# Fitting a minibinder to an antirestriction protein

How does a small protein cover a greasy patch that has charges around it? This site on an antirestriction protein from Betaproteobacteria presents mostly helical, nonpolar side chains beside acidic and basic ones, which generally need water or a polar partner.

Target: MTTNIITNTIVPESDRMAIVDRLFGLAYVLKLEPAVFSIAEALSEEYTGGFWEFHELTNGGFYVAPRFDTEFTLSCENGFQGKVSPDAFGITVCLYAYSELSFGEDRLAQVCAEHYHLLREYASQHPEAKLIYQAID

Starting minibinder, 65 residues: VDDDDDDDEARSLMDRIMRFFFQNGGSFRSFLEWVMRNLDNNYDNDFLSEDEAERLKRIIKRLLQ

Structure prediction before any mutation:
């Protein structure tokens, strides 16, 4: 009948710890967040730090994206170069981070593999899906 | 020296913990208590060795005094 539309909610600052605790626990602090920041620095010269919004998806997915006024220029090792919104930048960075962390044999790897697929599902309906998929290919 | 190397590893992990706190805010005591509760759950933290977890617990217990 209708397709399952995945909706996106910005997590209020007061709820951030509860979401982190529920989804990742301490692994967010010690592994995922550092990977996200490192990948963001590697993929774009415009990234200079700053505040990242937490996004919760109705399929159970999660990602973070920088609160920024302008586009990011992605330069990926697969040869993709393109300009994306801050939201698409965050989705792309998180897909890279989840993929990188999914190669372990720990519980974090299983959690990241699941979150990779959940976020990839959301990315398929995103207005910038083509750019995101080219960046992660 | 072995003790110095172990302290460097725990400091690096502690730096990540502090970076998150500064970006997230809130009560420092409540945050450290949350970290302690998570460190006690070995099943969920198999990305950390038991040595790493114990060194972090030691540091955080001193901060909570």
């Amino acid at each position: 009948m209708t397709t399952n539309i995945i909706t996106n909610t910005i997590v209020p600052e007061s709820d951030r710890m509860a979401i982190v605790d529920r989804l990742f626990g301490l692994a967010y602090v010690l592994k995922l967040e550092p990977a996200v920041f490192s990948i963001a620095e590697a993929l774009s010269e415009e990234y200079t730090g700053g505040f990242w919004e937490f996004h919760e998806l109705t399929n159970g997915g999660f990602y973070v994206a920088p609160r920024f006024d302008t586009e990011f220029t992605l330069s990926c090792e697969n040869g993709f170069q393109g300009k994306v919104s801050p939201d698409a930048f965050g989705i792309t960075v998180c897909l890279y981070a989840y993929s990188e962390l999914s190669f372990g044999e720990d519980r974090l790897a299983q959690v990241c593999a699941e979150h990779y697929h959940l976020l990839r599902e959301y990315a398929s309906q995103h207005p910038e899906a083509k750019l995101i998929y080219q960046a992660i290919d | 020296v072995d003790d110095d190397d172990d302290d460097d590893e725990a400091r690096s992990l502690m730096d990540r913990i502090m970076r998150f706190f500064f970006q997230n805010g809130g009560s420092f005591r409540s945050f450290l208590e949350w970290v302690m509760r998570n460190l006690d759950n070995n099943y969920d933290n198999d990305f950390l060795s038991e040595d790493e977890a114990e060194r972090l617990k030691r540091i955080i217990k001193r901060l909570l005094q």

All structures and binding outcomes here are computed from models of the complex, with nothing measured. Each step mutates the working design, the best binder so far, and mutations carry forward only where stated. Mutated residues always belong to the binder.

## Step 1: Asp46 to Lys

Loop residue Asp46 hydrogen-bonds to the backbone of target Arg107 but lies against the like-charged target Asp106. What does reversing its charge do?

Prediction: Lysine comes out far behind, with no reliable bound arrangement. The expected attraction to target Asp106 may matter less than the short aspartate's backbone bond.

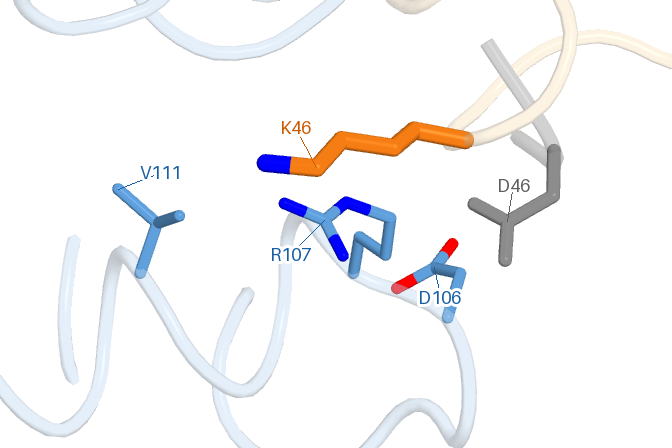
Asp46 to Lys, overlaid on the earlier pose, with the old side chain gray, the new one orange, and target Asp106, Arg107 and Val111 blue. Each close-up shows one of several predicted models, with close polar atoms joined by dashes; the text counts only contacts that most of the models share.

## Step 2: Phe20 to His

Phe20, in helix 1, rests against target Met17, Val20, Tyr28 and Val29. How does a smaller, polar ring fare?

Prediction: The mutation is harmless, without being a gain. Histidine loses target Met17 and Val20 but hydrogen-bonds to target Glu33, while binder Asn38 loses its bond to the target backbone. The new bond plausibly offsets the losses.

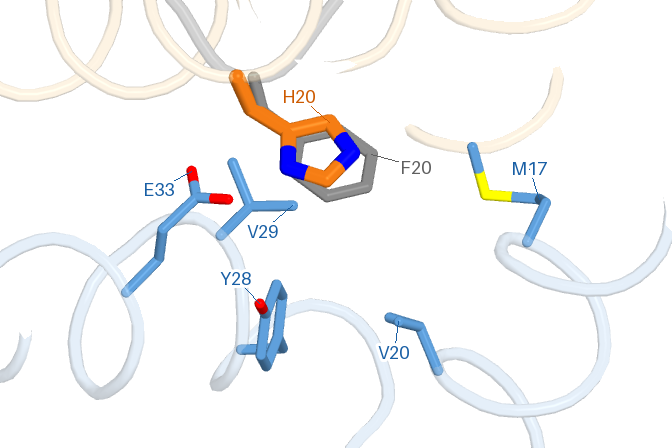
Phe20 to His among target Met17, Val20, Tyr28, Val29 and Glu33.

## Step 3: Asp46 to Leu and Phe47 to Asn

Asp46 holds the target's Arg107 backbone, and its loop neighbor Phe47 covers target Leu26, Ala27, Leu30 and Lys31. What if their polar and nonpolar roles are exchanged?

Prediction: The pair comes out behind. Leu46 takes over target Leu26, Ala27 and Leu30, Asn47 only grazes target Asp106, and binder Leu48 leaves target Leu30. The loop seems to rearrange, recovering some packing but sacrificing the backbone bond.

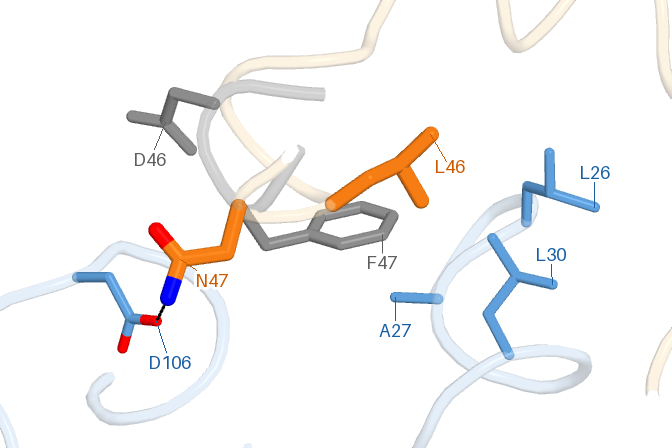
Asp46 to Leu and Phe47 to Asn near target Leu26, Ala27, Leu30 and Asp106, with the old binder overlaid on the new pose.

## Step 4: Asn38 to Gln and Tyr43 to Pro

Asn38, in helix 2, touches target Leu26 and bonds to its backbone. Loop residue Tyr43 lies against target Arg107 and hydrogen-bonds to it. What follows from a longer amide and a proline?

Prediction: Together they come out ahead and enter the working design. Gln38 keeps both interactions with target Leu26 and adds a hydrogen bond to target Asp21, while Pro43 makes no lasting contact. Extra reach or a stiffer loop could be responsible, but the two are not separated.

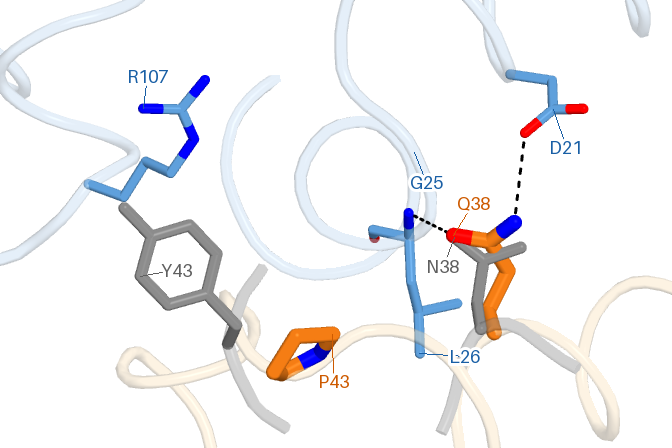
Asn38 to Gln and Tyr43 to Pro with target Asp21, Gly25, Leu26 and Arg107.

## Step 5: Leu13 to Pro and Arg16 to Glu

Both helix 1 residues touch target Leu30. Binder Arg16 also bonds to that leucine's backbone, meets target Pro34 and sits near the positive target Lys31. How do proline and an acid compare?

Prediction: They are very harmful, and the model finds no dependable complex. Proline may disrupt the helix, and glutamate's side chain cannot donate arginine's hydrogen bond.

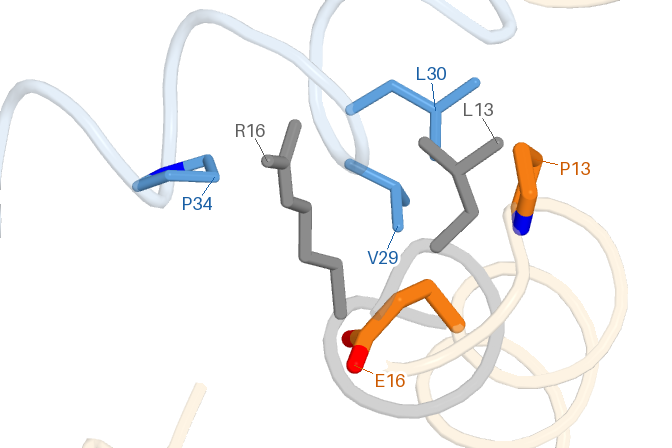
Leu13 to Pro and Arg16 to Glu beside target Val29, Leu30 and Pro34.

## Step 6: Asn24 to Tyr and Trp34 to Phe

Asn24, in helix 1, hydrogen-bonds to target Arg16. Trp34, in helix 2, spans target Met17, Val20, Gly25, Leu26 and Val29 and bonds to target Asp21. What happens when one grows and the other shrinks?

Prediction: The variant falls far behind, its placement uncertain. Phenylalanine lacks tryptophan's breadth and ring NH, a likely cost, though the bulky tyrosine may also contribute.

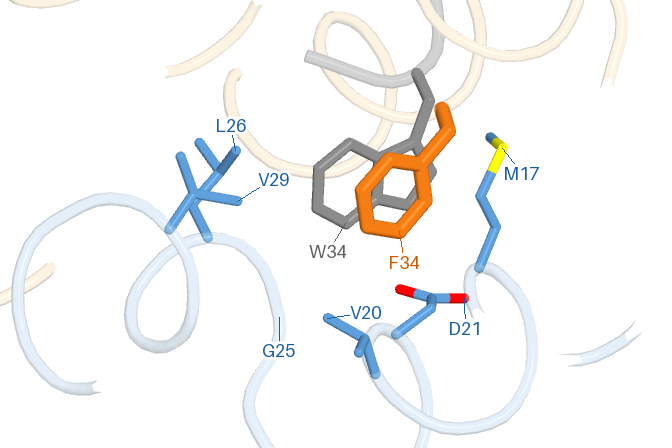
Trp34 to Phe against target Met17, Val20, Asp21, Gly25, Leu26 and Val29.

## Step 7: Leu48 to Ile and Leu56 to Met

Loop residue Leu48 presses on target Leu30, which Leu56 in helix 3 only brushes. Does exchanging these nonpolar shapes matter?

Prediction: The exchange is strongly harmful. Ile48 scarcely reaches target Leu30, and Met56 has no consistent target partner. These small losses hardly explain so large a drop; the binder's own packing may also suffer.

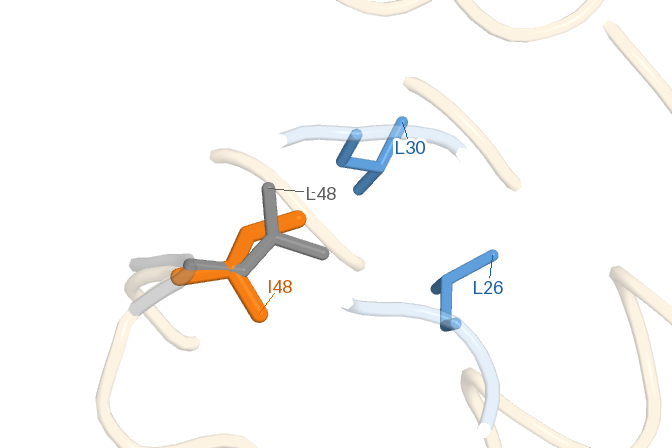
Leu48 to Ile near target Leu26 and Leu30.

## Step 8: Ile17 to Leu and Asn45 to Ser

Ile17, in helix 1, contacts target Val29 and Leu30, while loop residue Asn45 skims target Leu26. What do an isomer and a shorter polar group change?

Prediction: The result is about level. Leu17 retains only target Leu30, Ser45 has no regular contact, and binder Gln23 leaves target Phe37. The lost contacts appear dispensable here.

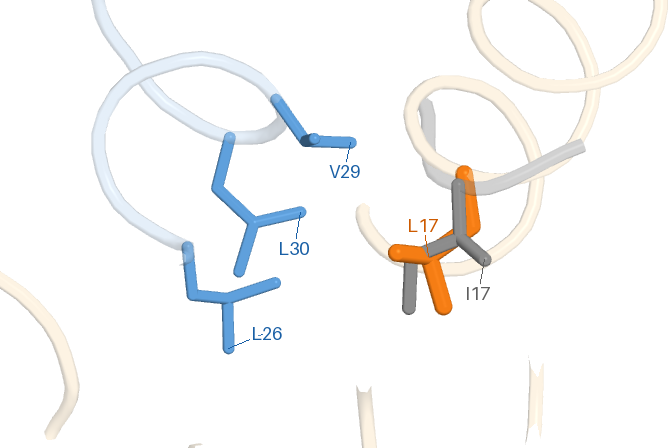
Ile17 to Leu beside target Leu26, Val29 and Leu30.

## Step 9: Phe31 to Ile and Phe47 to Tyr

Phe31, in helix 2, meets target Met17, and Phe47 covers target Leu26, Ala27, Leu30 and Lys31. What if one ring goes and the other gains a hydroxyl?

Prediction: This combination lands far behind, without a trustworthy binding geometry. Isoleucine may fall short of the methionine, or the hydroxyl may be buried without a partner.

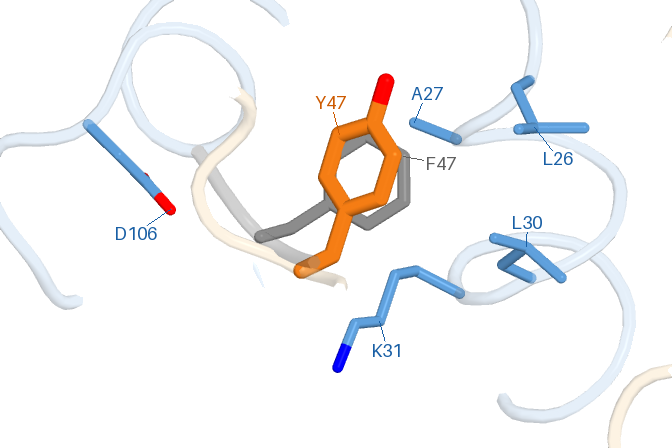
Phe47 to Tyr among target Leu26, Ala27, Leu30, Lys31 and Asp106.

## Step 10: Gln23 to Arg

Gln23, in helix 1, leans on target Phe37. How does a longer, positive side chain fare?

Prediction: Arginine is helpful and joins the working design. It keeps target Phe37 and forms a salt bridge with target Glu33, although binder Arg19 loses its contact with that phenylalanine. The gain probably comes from pairing a charge while still covering the ring.

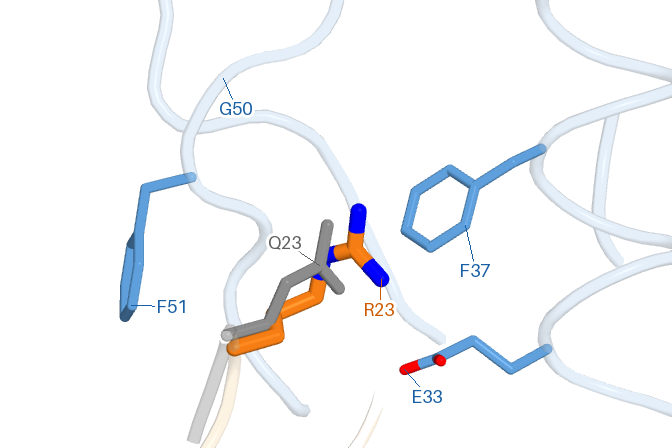
Gln23 to Arg with target Glu33, Phe37, Gly50 and Phe51.

## Step 11: Arg16 to Leu

Binder Arg16 touches target Leu30 and Pro34, bonds to the former's backbone and lies near target Lys31. What does a purely nonpolar replacement do?

Prediction: Leucine is harmless but no better. It keeps both packing partners, while binder Gln38 gains target Gly25 and binder Phe20 loses target Glu33. Relief of charge repulsion may balance the missing hydrogen bond.

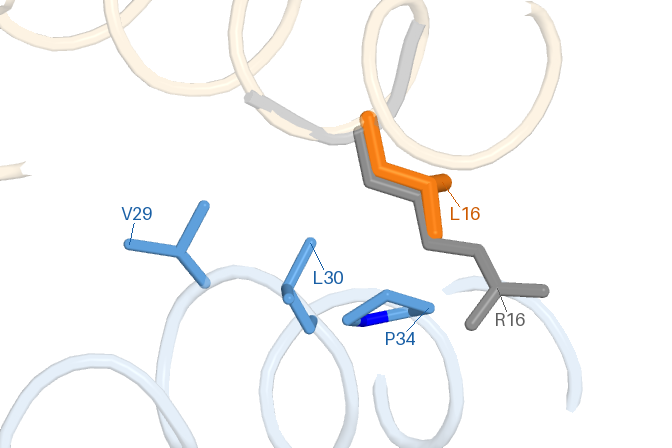
Arg16 to Leu beside target Val29, Leu30 and Pro34.

## Step 12: Phe20 to His

Phe20 now touches target Glu33 as well as target Met17, Val20, Tyr28 and Val29. How does histidine fare in this working design?

Prediction: This time it comes out behind. It again trades target Met17 and Val20 for a bond to target Glu33, and binder Gln38 loses its bond to the target backbone. With binder Arg23 already pairing that glutamate, a second partner may compensate less than in step 2.

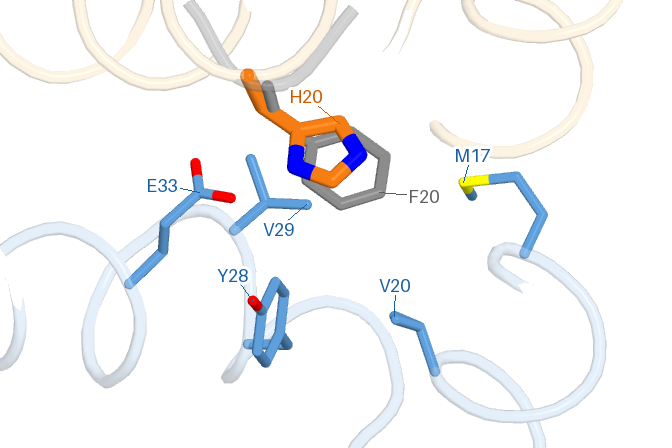
Phe20 to His against target Met17, Val20, Tyr28, Val29 and Glu33.

## Step 13: Met18 to Ala and Phe20 to His

Met18, in helix 1, has no persistent target contact, whereas Phe20 has the partners just described. What if methionine is trimmed alongside the ring change?

Prediction: The pair is very harmful, leaving no convincing complex. Since histidine alone costs less, Met18 may support the binder's own fold.

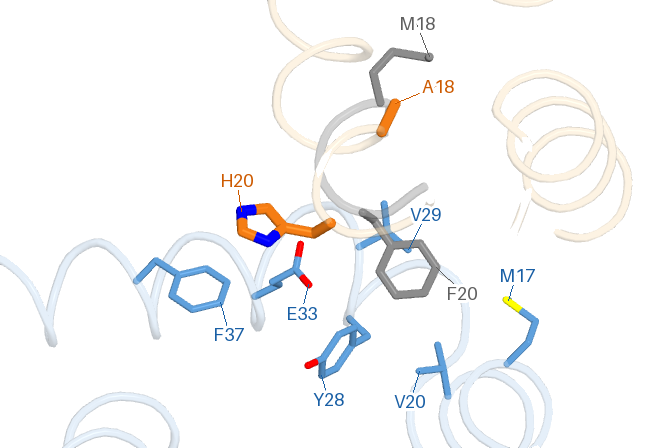
Met18 to Ala and Phe20 to His, overlaid on the earlier pose, near target Met17, Tyr28, Val29 and Glu33.

## Step 14: Asp40 to Glu

Loop residue Asp40 has no regular partner on the target. Does lengthening it matter?

Prediction: The mutation is neutral. Glutamate also stays off the target, presumably offering the same charge to water.

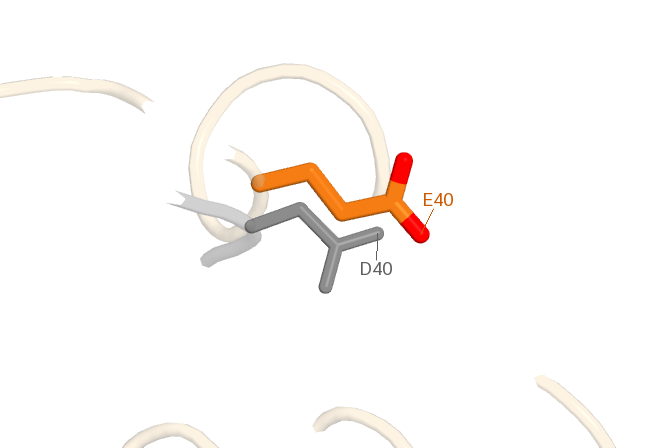
Asp40 to Glu, with no target residue near enough to show.

## Step 15: Leu13 to Asn and Glu50 to Asp

Leu13 now only grazes target Leu30, and Glu50, in helix 3, makes no sustained contact. What do an amide and a shorter acid bring?

Prediction: They put the design far behind. Asn13 does contact target Leu30, but binder Arg16 loses its bond to that residue's backbone and moves away from target Lys31, while binder Phe20 loses target Glu33. Both replacements favor helices less, so a weakened scaffold is plausible.

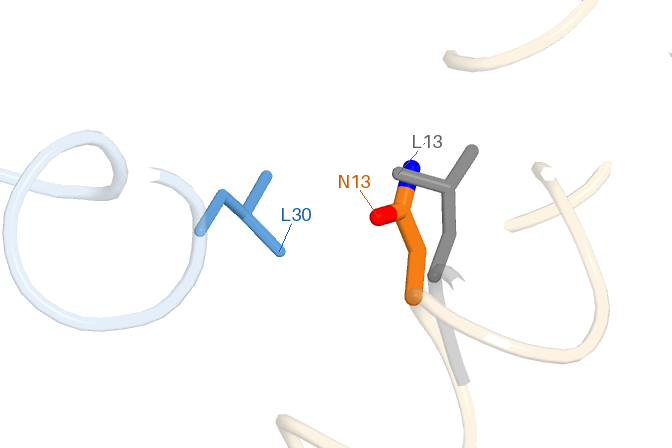
Leu13 to Asn beside target Leu30.

## Step 16: Pro43 to Met

Pro43 lightly touches target Arg107 in the working design. What does a flexible side chain do in this loop?

Prediction: Methionine comes out even. Its contact with target Arg107 is equally faint, suggesting that proline's rigidity is not essential.

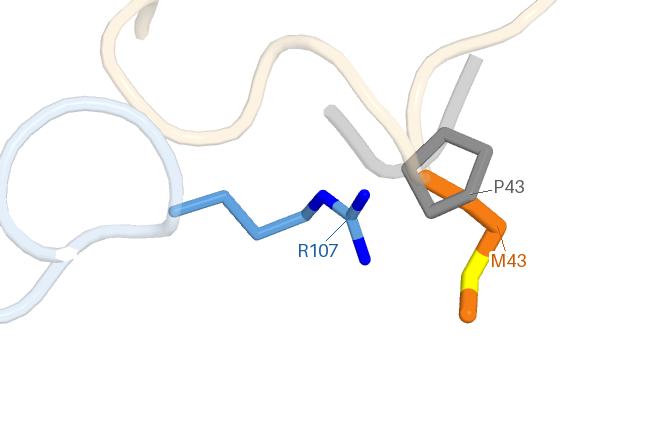
Pro43 to Met near target Arg107.

## Step 17: Val35 to Thr

Val35, in helix 2, sits against target Leu26. What is the effect of replacing one methyl with a hydroxyl?

Prediction: Threonine is severely harmful, and the binder cannot be placed with confidence. Because the shapes are so similar, the likely cause is a polar group in nonpolar surroundings.

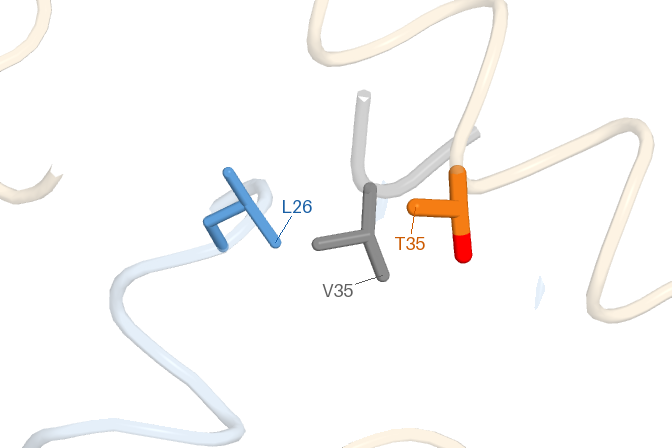
Val35 to Thr against target Leu26.

## Step 18: Pro43 to Leu

Pro43 has only its glancing contact with target Arg107. How does leucine compare?

Prediction: The change is harmless, with no advantage. Leu43 hydrogen-bonds through its backbone to target Arg107, but such a bond may add little where water competes.

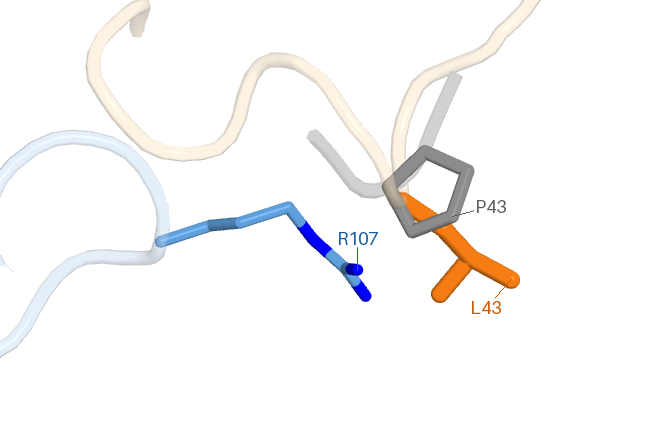
Pro43 to Leu near target Arg107.

## Step 19: Phe20 to His and Asn24 to Tyr

Phe20 covers the patch around target Tyr28, and Asn24, one turn along, bonds to target Arg16. How do these mutations behave together?

Prediction: They finish far behind, with no credible bound position. The loss exceeds that of histidine alone, suggesting that tyrosine crowds the site or forfeits asparagine's bond, which also fits step 6.

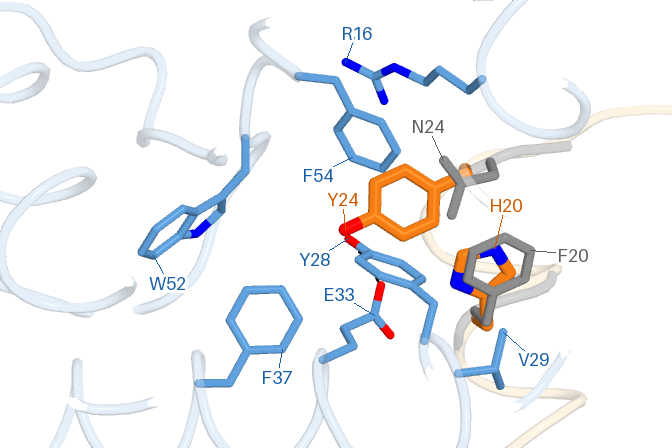
Phe20 to His and Asn24 to Tyr near target Arg16, Tyr28, Glu33, Phe37 and Phe54.

## What this target wants from a binder

The best design carries Gln23 to Arg, Asn38 to Gln and Tyr43 to Pro. It comes out ahead of the start in the prediction, with a confidently modeled interface.

Final design: VDDDDDDDEARSLMDRIMRFFFRNGGSFRSFLEWVMRQLDNNPDNDFLSEDEAERLKRIIKRLLQ

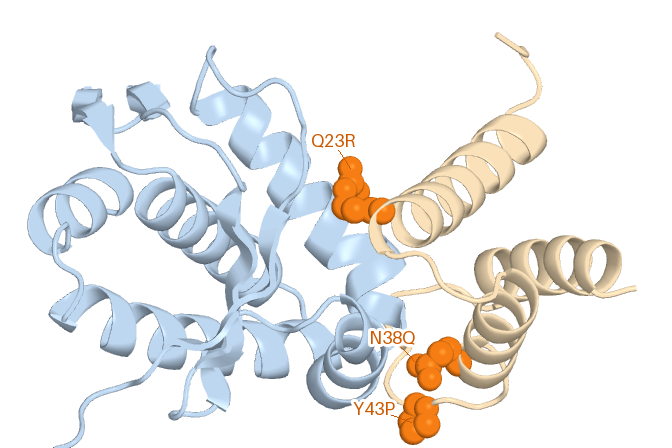
The final complex, with the target pale blue, the binder pale orange and the mutated side chains as orange spheres.

The predictions favor nonpolar cover for target Met17, Leu26, Val29 and Leu30. On the binder, this comes from aromatic Phe20, Phe31, Trp34 and Phe47, supported by aliphatic Ile17, Val35, Leu39 and Leu48. Single mutations support keeping Val35 and, in the later design, Phe20; the case for the others rests on contacts or paired mutations.

Around that patch, the models favor well-placed polar partners: binder Arg23 for target Glu33, binder Asn24 for target Arg16, and binder Trp34 for target Asp21. Binder Gln38 and Asp46 bond to the target backbone at Leu26 and Arg107, though glutamine's bond to target Asp21 does not persist in the final model. Binder position 16 tolerates leucine, 40 glutamate, and 43 methionine or leucine.

The predictions argue against a hydroxyl at binder position 35, lysine at 46 and probably tyrosine at 24. They also favor caution with binder Leu13 and Met18, which touch the target little but may hold the binding helices in shape.